Nanobody mutants against an Actinoallomurus beta/gamma crystallin domain-containing protein

The target is a beta/gamma crystallin domain-containing protein from Actinoallomurus.

Target sequence: MISVSRKPIKCAGIIAGAATLFMSLFSGPAFAINDVDCVSSDFLQIWYHDGEHSYESLCFANSGTIFPWGHNTIRWIDKVSTGNNDVIIHDDNRTDVYISRWNIVTYPNRPMATNHLTIQ

Starting nanobody, numbered sequentially along the chain: EVQVVESGGGLVQPGGSLRLSCAASGFNFGSSNALLGWYRQAPGNQHERVAIIARSGRTDYPDSVKGRFTISRDNAKNTGYLQMNSLKSEDTAVYYCAAVDLSSIFDDYWGQGTQVTVSS

The structures and binding effects described here are all computed rather than measured.

The Asn33Ile+Leu102Asn mutant is predicted to bind far worse than the starting design. Originally, Asn33 in the binder's CDR1 rests on target Val39 and hydrogen-bonds to the backbone of target Ser40. Leu102 in CDR3 lies against the target's Ser41, Trp47 and Ser81, its backbone hydrogen-bonded to target Gln45. The mutant cannot be placed reliably on the target. It gives up both a polar bonding group and a hydrophobic side chain, and either loss could be responsible. The start remains the working design.

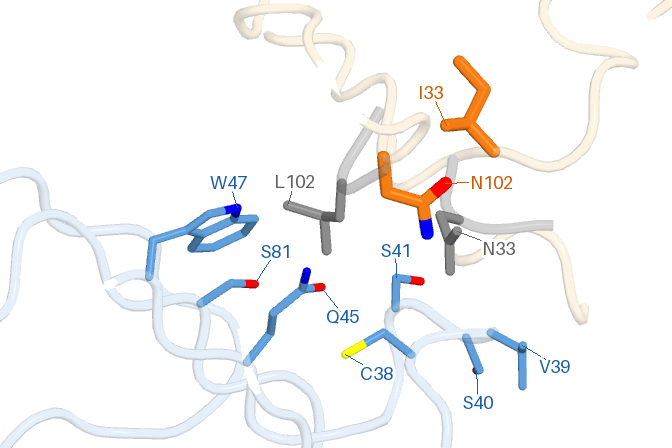
Leu102Asn and Asn33Ile laid onto the earlier pose, with old side chains gray, new ones orange and target residues, including Val39, Ser40 and Trp47, blue. Each close-up shows one of several predicted models, with close polar atoms joined by dashes; the text goes by what most predictions agree on, which may be fewer bonds.

On this prediction, Ile52Phe+Leu102Ala would make binding much weaker. Ile52 in CDR2 normally sits against target Trp102, but no dependable pose emerges for the mutant. Phenylalanine may crowd that tryptophan, while alanine is probably too short to fill the leucine's place beside target Trp47. The two effects cannot be separated, and neither mutation is kept.

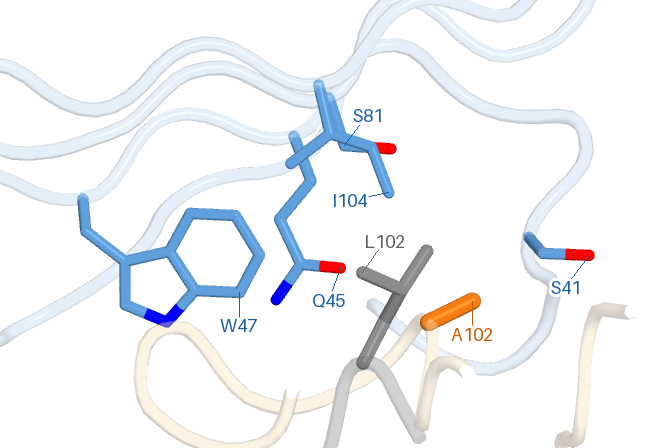
Leu102Ala laid onto the earlier pose, beside target Ser41, Gln45, Trp47 and Ser81.

In this binder, Ala54Ser is predicted to reduce binding. Ala54 in CDR2 also touches target Trp102, and with serine the arrangement of the complex becomes uncertain. The only addition is a hydroxyl, which may be costly to strip of water and bury against an aromatic ring. Alanine stays.

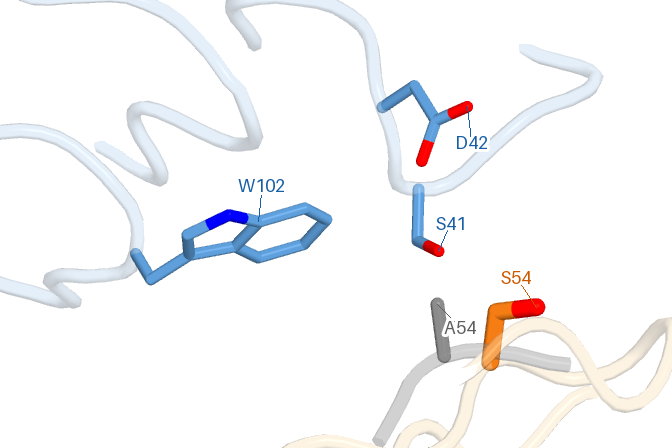
Ala54Ser with target Ser41, Asp42 and Trp102.

Introduced into the binder, Asp108Glu improves the computed affinity. This CDR3 residue forms a salt bridge with target Lys79 both before and after the mutation. The new contacts appear elsewhere: binder Ser32 hydrogen-bonds to the backbone of target Val39, and binder Ser56 to target Asp42. Glutamate's extra methylene may let the nanobody settle a little differently while keeping the charges paired. This mutant becomes the working design.

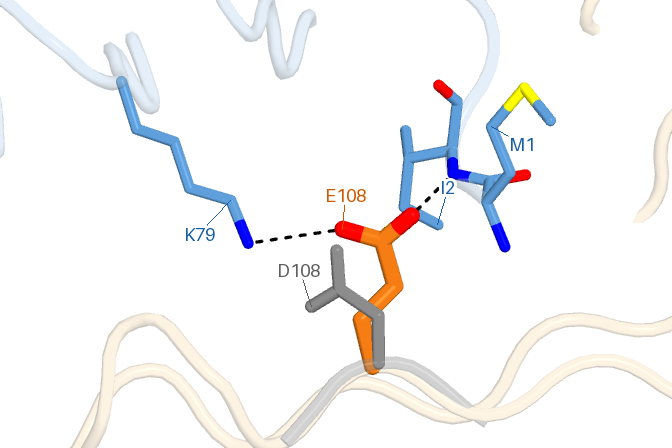
Asp108Glu, with the old binder laid onto the new pose, near target Met1, Ile2 and Lys79.

In predicted binding, the Ala98Phe+Glu108Ile mutant falls far short of the working design. Binder Ala98, at the base of CDR3, has no consistent contact with the target, so a large ring there might disturb the nanobody's own packing. Isoleucine at 108 has no charge to pair with target Lys79. Without a trustworthy pose for the mutant, both explanations remain open.

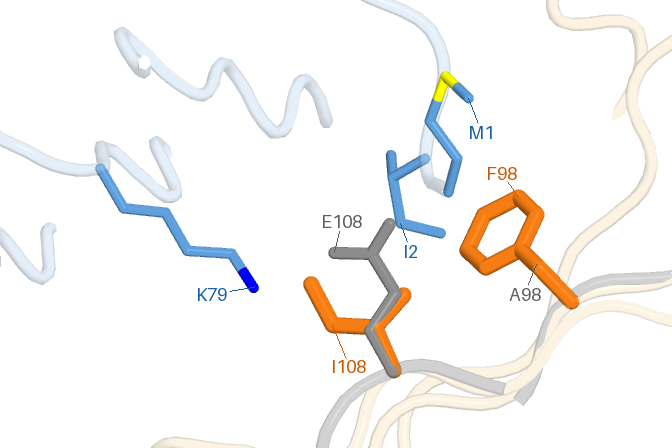
Glu108Ile and Ala98Phe laid onto the earlier pose, with target Met1, Ile2 and Lys79.

With Ile105Leu+Glu108Tyr, the binder is expected to hold the target much less firmly. Ile105 in CDR3 nestles among the target's Trp47, Tyr55 and Lys79, and its backbone hydrogen-bonds to the same lysine that pairs with binder Glu108. The mutant has no well-defined binding mode. It changes a hydrophobic shape and removes a charge around one target residue, which plausibly loosens this whole stretch of the loop.

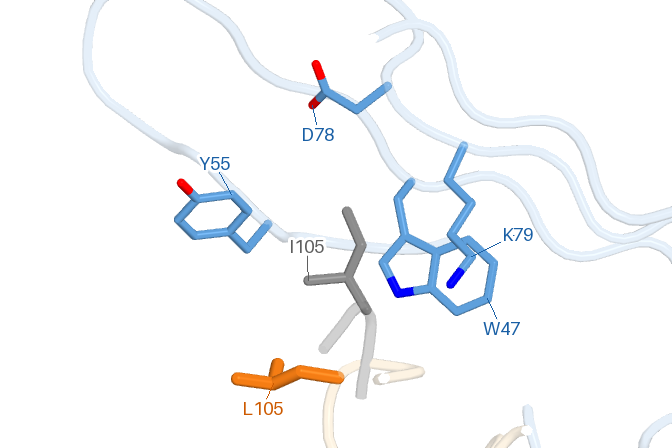
Ile105Leu laid onto the earlier pose, among target Trp47, Tyr55, Asp78 and Lys79.

For the Asn33Leu+Ala54Leu mutant, modelled binding is far worse. Leucine at binder position 33 cannot reproduce asparagine's side-chain hydrogen bond to the target's Ser40 backbone, and leucine at 54 needs much more room than the methyl that meets target Trp102. The new contacts cannot be read with confidence, but extra hydrophobic surface at this pair of positions does not seem to make up for what is lost.

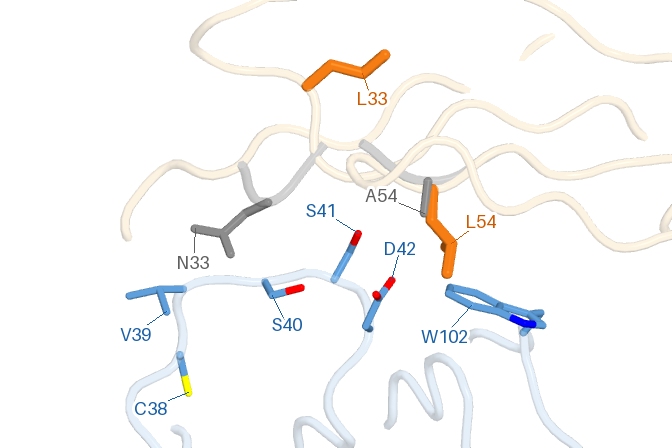
Ala54Leu and Asn33Leu laid onto the earlier pose, near target Val39, Ser40, Asp42 and Trp102.

Ala54Ser, now made alongside Glu108, would make binding much weaker on this prediction. Once again, replacing the alanine that touches target Trp102 leaves the pose unresolved. The same direction in two backgrounds strengthens the inference that this spot suits a small, nonpolar side chain.

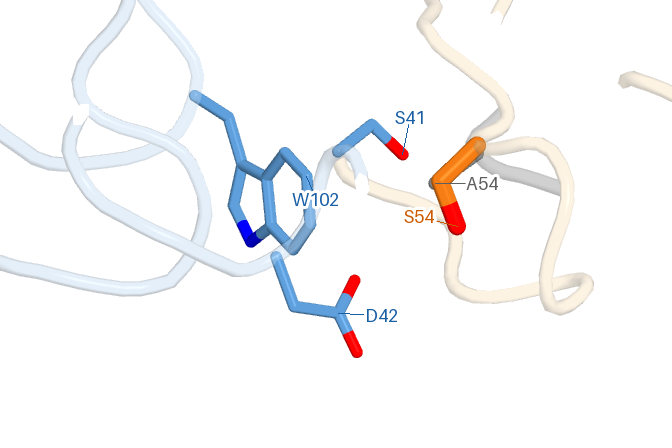
Ala54Ser beside target Ser41, Asp42 and Trp102.

In this binder, Ile105Phe sharply reduces predicted binding. One might expect an aromatic ring to do well where isoleucine meets target Trp47 and Tyr55, yet the mutant finds no convincing placement. Phenylalanine is larger and flatter, and may not fit while the binder's backbone stays within bonding distance of target Lys79.

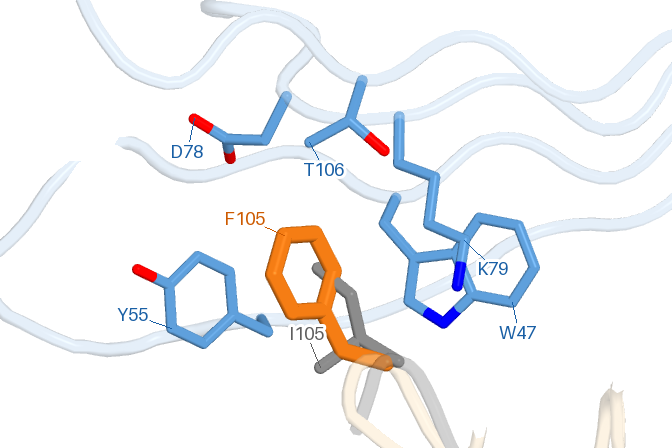
Ile105Phe with target Trp47, Tyr55, Asp78, Lys79 and Thr106.

Introduced alone, Ile105Leu severely compromises the computed affinity. Leucine matches isoleucine in size and nearly in hydrophobicity, but the seating against target Trp47, Tyr55 and Lys79 can no longer be modelled reliably. That points to shape, since isoleucine branches at the beta carbon and leucine one carbon farther out. It also shows that this mutation could have been enough to sink the earlier pairing with Glu108Tyr.

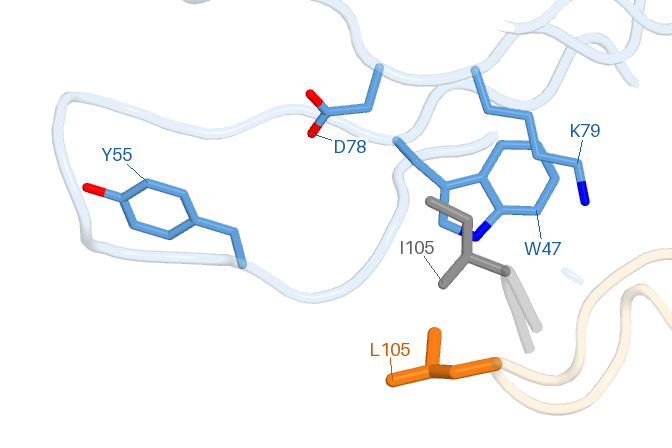
Ile105Leu with target Trp47, Tyr55, Asp78 and Lys79.

The Ile105Arg+Glu108Asp mutant's predicted binding lags far behind the working design's. There is no secure pose to inspect, but aspartate at binder position 108 pairs with target Lys79 in the starting design, so suspicion falls mainly on the arginine. It would bring a long, positively charged side chain into isoleucine's hydrophobic seat, right beside that lysine.

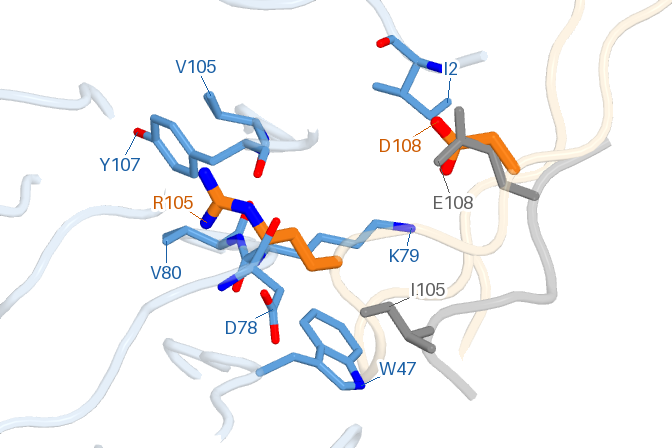
Ile105Arg and Glu108Asp laid onto the earlier pose, with target residues including Trp47, Asp78 and Lys79.

With Leu35Ile+Glu108Asp, the binder is expected to hold the target less firmly. Leu35 in CDR1 touches the target's Ser41, Trp102 and Ile104, whereas isoleucine no longer reaches Ile104. The salt bridge to target Lys79 survives, but the hydrogen bonds from binder Ser32 and Ser56 that arrived with Glu108 disappear. In exchange, binder Asn33 bonds to the backbone of target Cys38 and binder Arg49 comes against target Trp102, which apparently does not compensate. Either mutation could contribute, and the working design keeps Leu35 and Glu108.

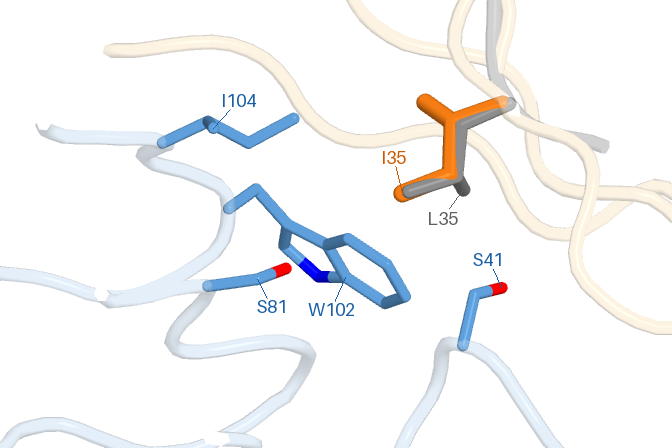
Leu35Ile, with the old binder laid onto the new pose, near target Ser41, Ser81, Trp102 and Ile104.

The Ala54Tyr+Glu108Tyr mutant is predicted to bind far worse. A bulky ring replaces the methyl next to target Trp102, and a neutral one replaces the acid that pairs with target Lys79. Crowding at the first site and a lost salt bridge at the second are both reasonable guesses, though the modelled complex is too uncertain to confirm either.

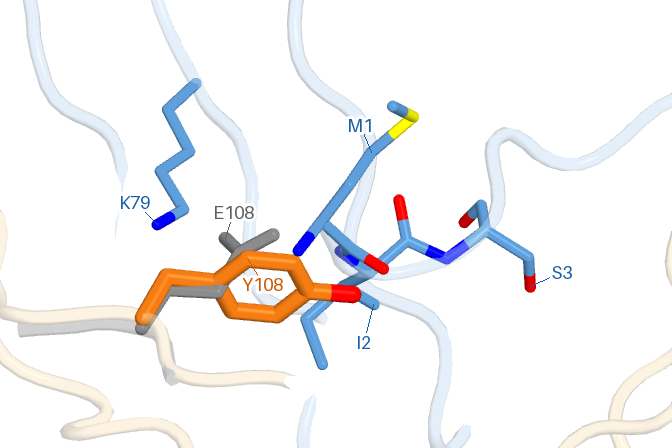
Glu108Tyr laid onto the earlier pose, near target Met1, Ile2, Ser3 and Lys79.

On this prediction, Arg58Gly+Ser104Thr would leave binding about the same. Arg58 in CDR2 looks important, forming a salt bridge with target Asp42 and lying against target Asn84 and Trp102, while glycine only grazes the tryptophan. Binder residue 104 hardly reaches target Trp47 as either serine or threonine. The contacts do not explain why so much can be lost without a penalty. With nothing gained, the working design is unchanged.

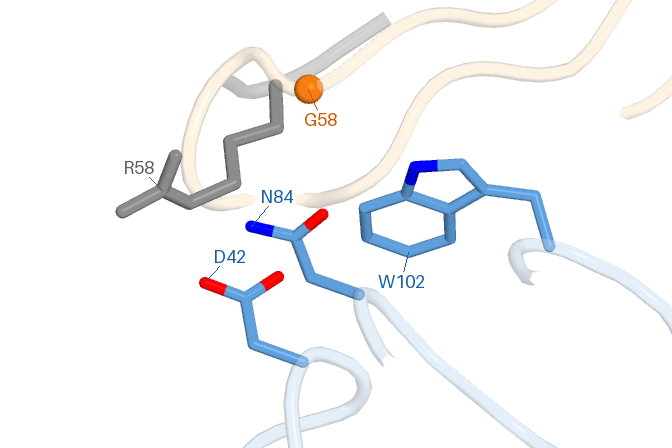
Arg58Gly with target Asp42, Asn84 and Trp102.

In this binder, Glu108Leu greatly reduces modelled binding. Leucine cannot form glutamate's salt bridge with target Lys79, and the mutant has no reliable pose. Here the acid is removed with no other change, making this the clearest sign that the negative charge matters. The same loss may well have hurt the double mutants with isoleucine or tyrosine at this position.

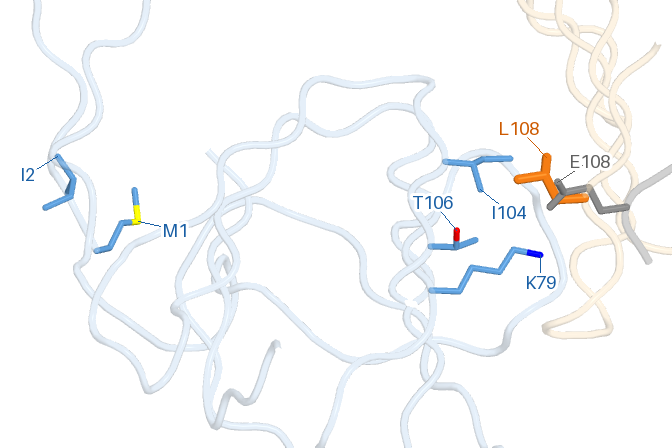
Glu108Leu with target Met1, Ile2, Lys79, Ile104 and Thr106.

Introduced into the binder, Val100Phe gives an improved predicted affinity. Val100 in CDR3 leans on target Ile104, and phenylalanine keeps the same partner. The larger ring probably covers more of that hydrophobic side chain, at a spot that seems to have room for it. Phe100 joins Glu108 in the working design.

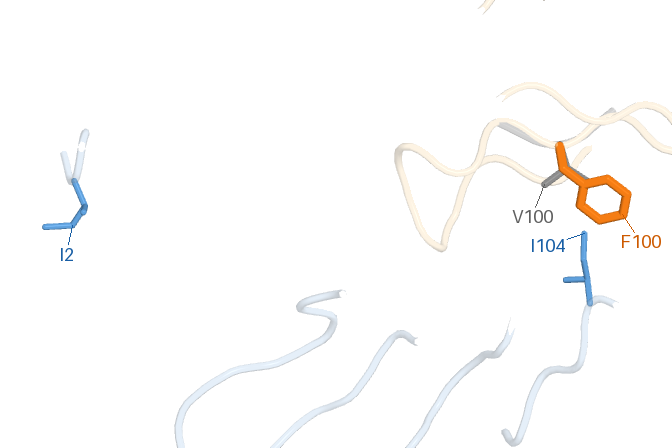
Val100Phe with target Ile2 and Ile104.

The Leu102Asn+Ile105Val mutant's computed binding is far below that of the new working design. Binder Leu102 and Ile105 both press against target Trp47, and with both replaced the nanobody cannot be positioned with any assurance. Asparagine makes the first site polar, while valine keeps beta branching at the second but is a carbon shorter. Leu102Asn also appears in an earlier poor mutant, so this pair does not tell us whether valine alone would be tolerated.

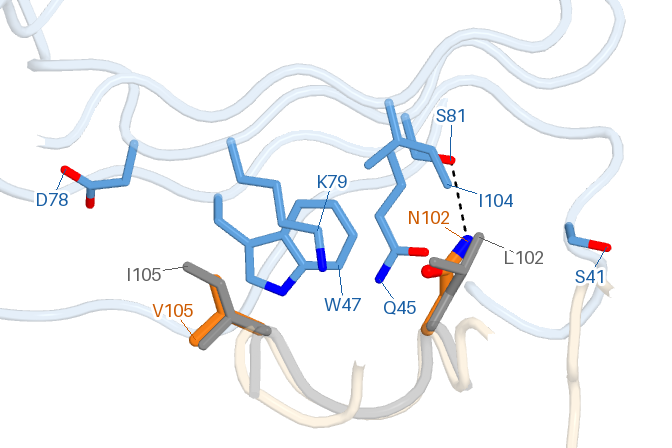
Leu102Asn and Ile105Val with target residues including Ser41, Gln45, Trp47, Lys79 and Ser81.

With Arg55Ser+Glu108Asp, the binder is expected to hold the target more firmly. Arg55 in CDR2 merely brushes target Ser41, whereas serine hydrogen-bonds to it through both backbone and side chain, engaging the target's main chain as well as its hydroxyl. Asp108 retains the salt bridge with target Lys79. CDR1 adjusts too: binder Ser32 trades its hydrogen bond to the target's Val39 backbone for packing against that residue, and binder Asn33 lets go of target Val39 and Ser40. The serine is the likelier source of the gain, since glutamate outranked aspartate when that change was made alone, but no mutant isolates it. Both mutations are carried forward.

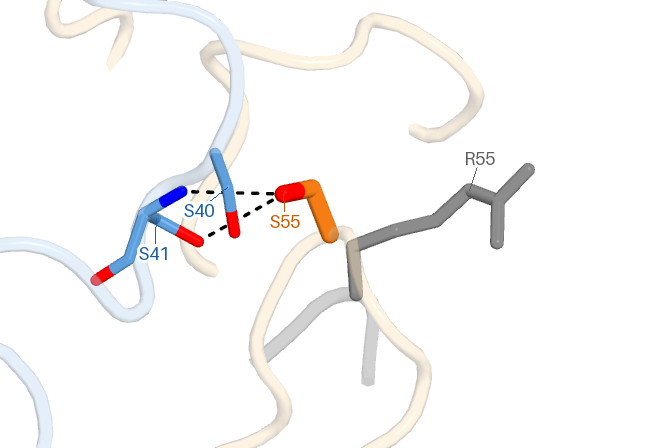
Arg55Ser with target Ser40 and Ser41.

The best design overall is therefore the starting nanobody with Arg55Ser+Val100Phe, position 108 having returned to aspartate. It is predicted to bind far better than the start, and its modelled interface is of moderate confidence.

Final sequence: EVQVVESGGGLVQPGGSLRLSCAASGFNFGSSNALLGWYRQAPGNQHERVAIIASSGRTDYPDSVKGRFTISRDNAKNTGYLQMNSLKSEDTAVYYCAAFDLSSIFDDYWGQGTQVTVSS

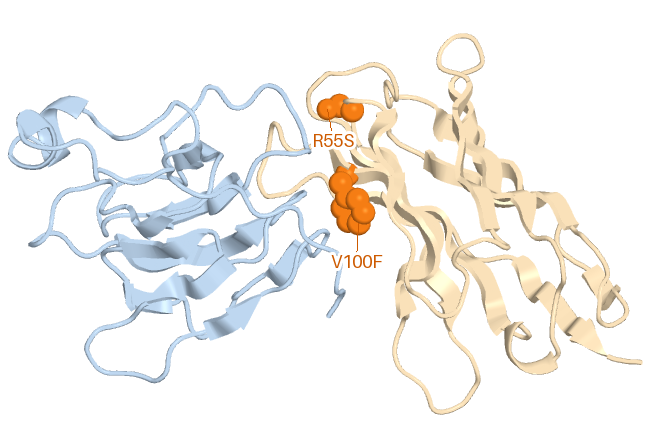
The whole final complex, with the target pale blue, the binder pale orange and the side chains from Arg55Ser and Val100Phe as orange spheres.

Against this target, the predictions favor a CDR3 that combines closely fitted hydrophobic side chains with an acid. Binder Leu102 and Ile105 cover target Trp47 while their backbones bond to target Gln45 and Lys79, and binder Phe106 rests on target Tyr55. Position 105 prefers isoleucine even to leucine, whereas position 100 benefits from a larger aromatic group against target Ile104. Position 108 needs a negative charge for target Lys79. Either acid supplies it, with glutamate ahead in the only direct comparison and untested alongside Ser55.

Around target Trp102, the favored design keeps binder Leu35, Ile52 and a small, nonpolar Ala54, flanked by Arg49, Arg58 and Asp60, although Arg58 appears dispensable. The target's Ser41 and Asp42 seem to suit short hydrogen-bonding side chains, supplied by binder Ser55 and Ser56. The predictions argue most directly against removing the binder's charge at 108, reshaping Ile105 or adding a hydroxyl at 54. On the weaker evidence of double mutants, they also discourage bulk at 54, a small or polar residue at 102 and a hydrophobic replacement for Asn33.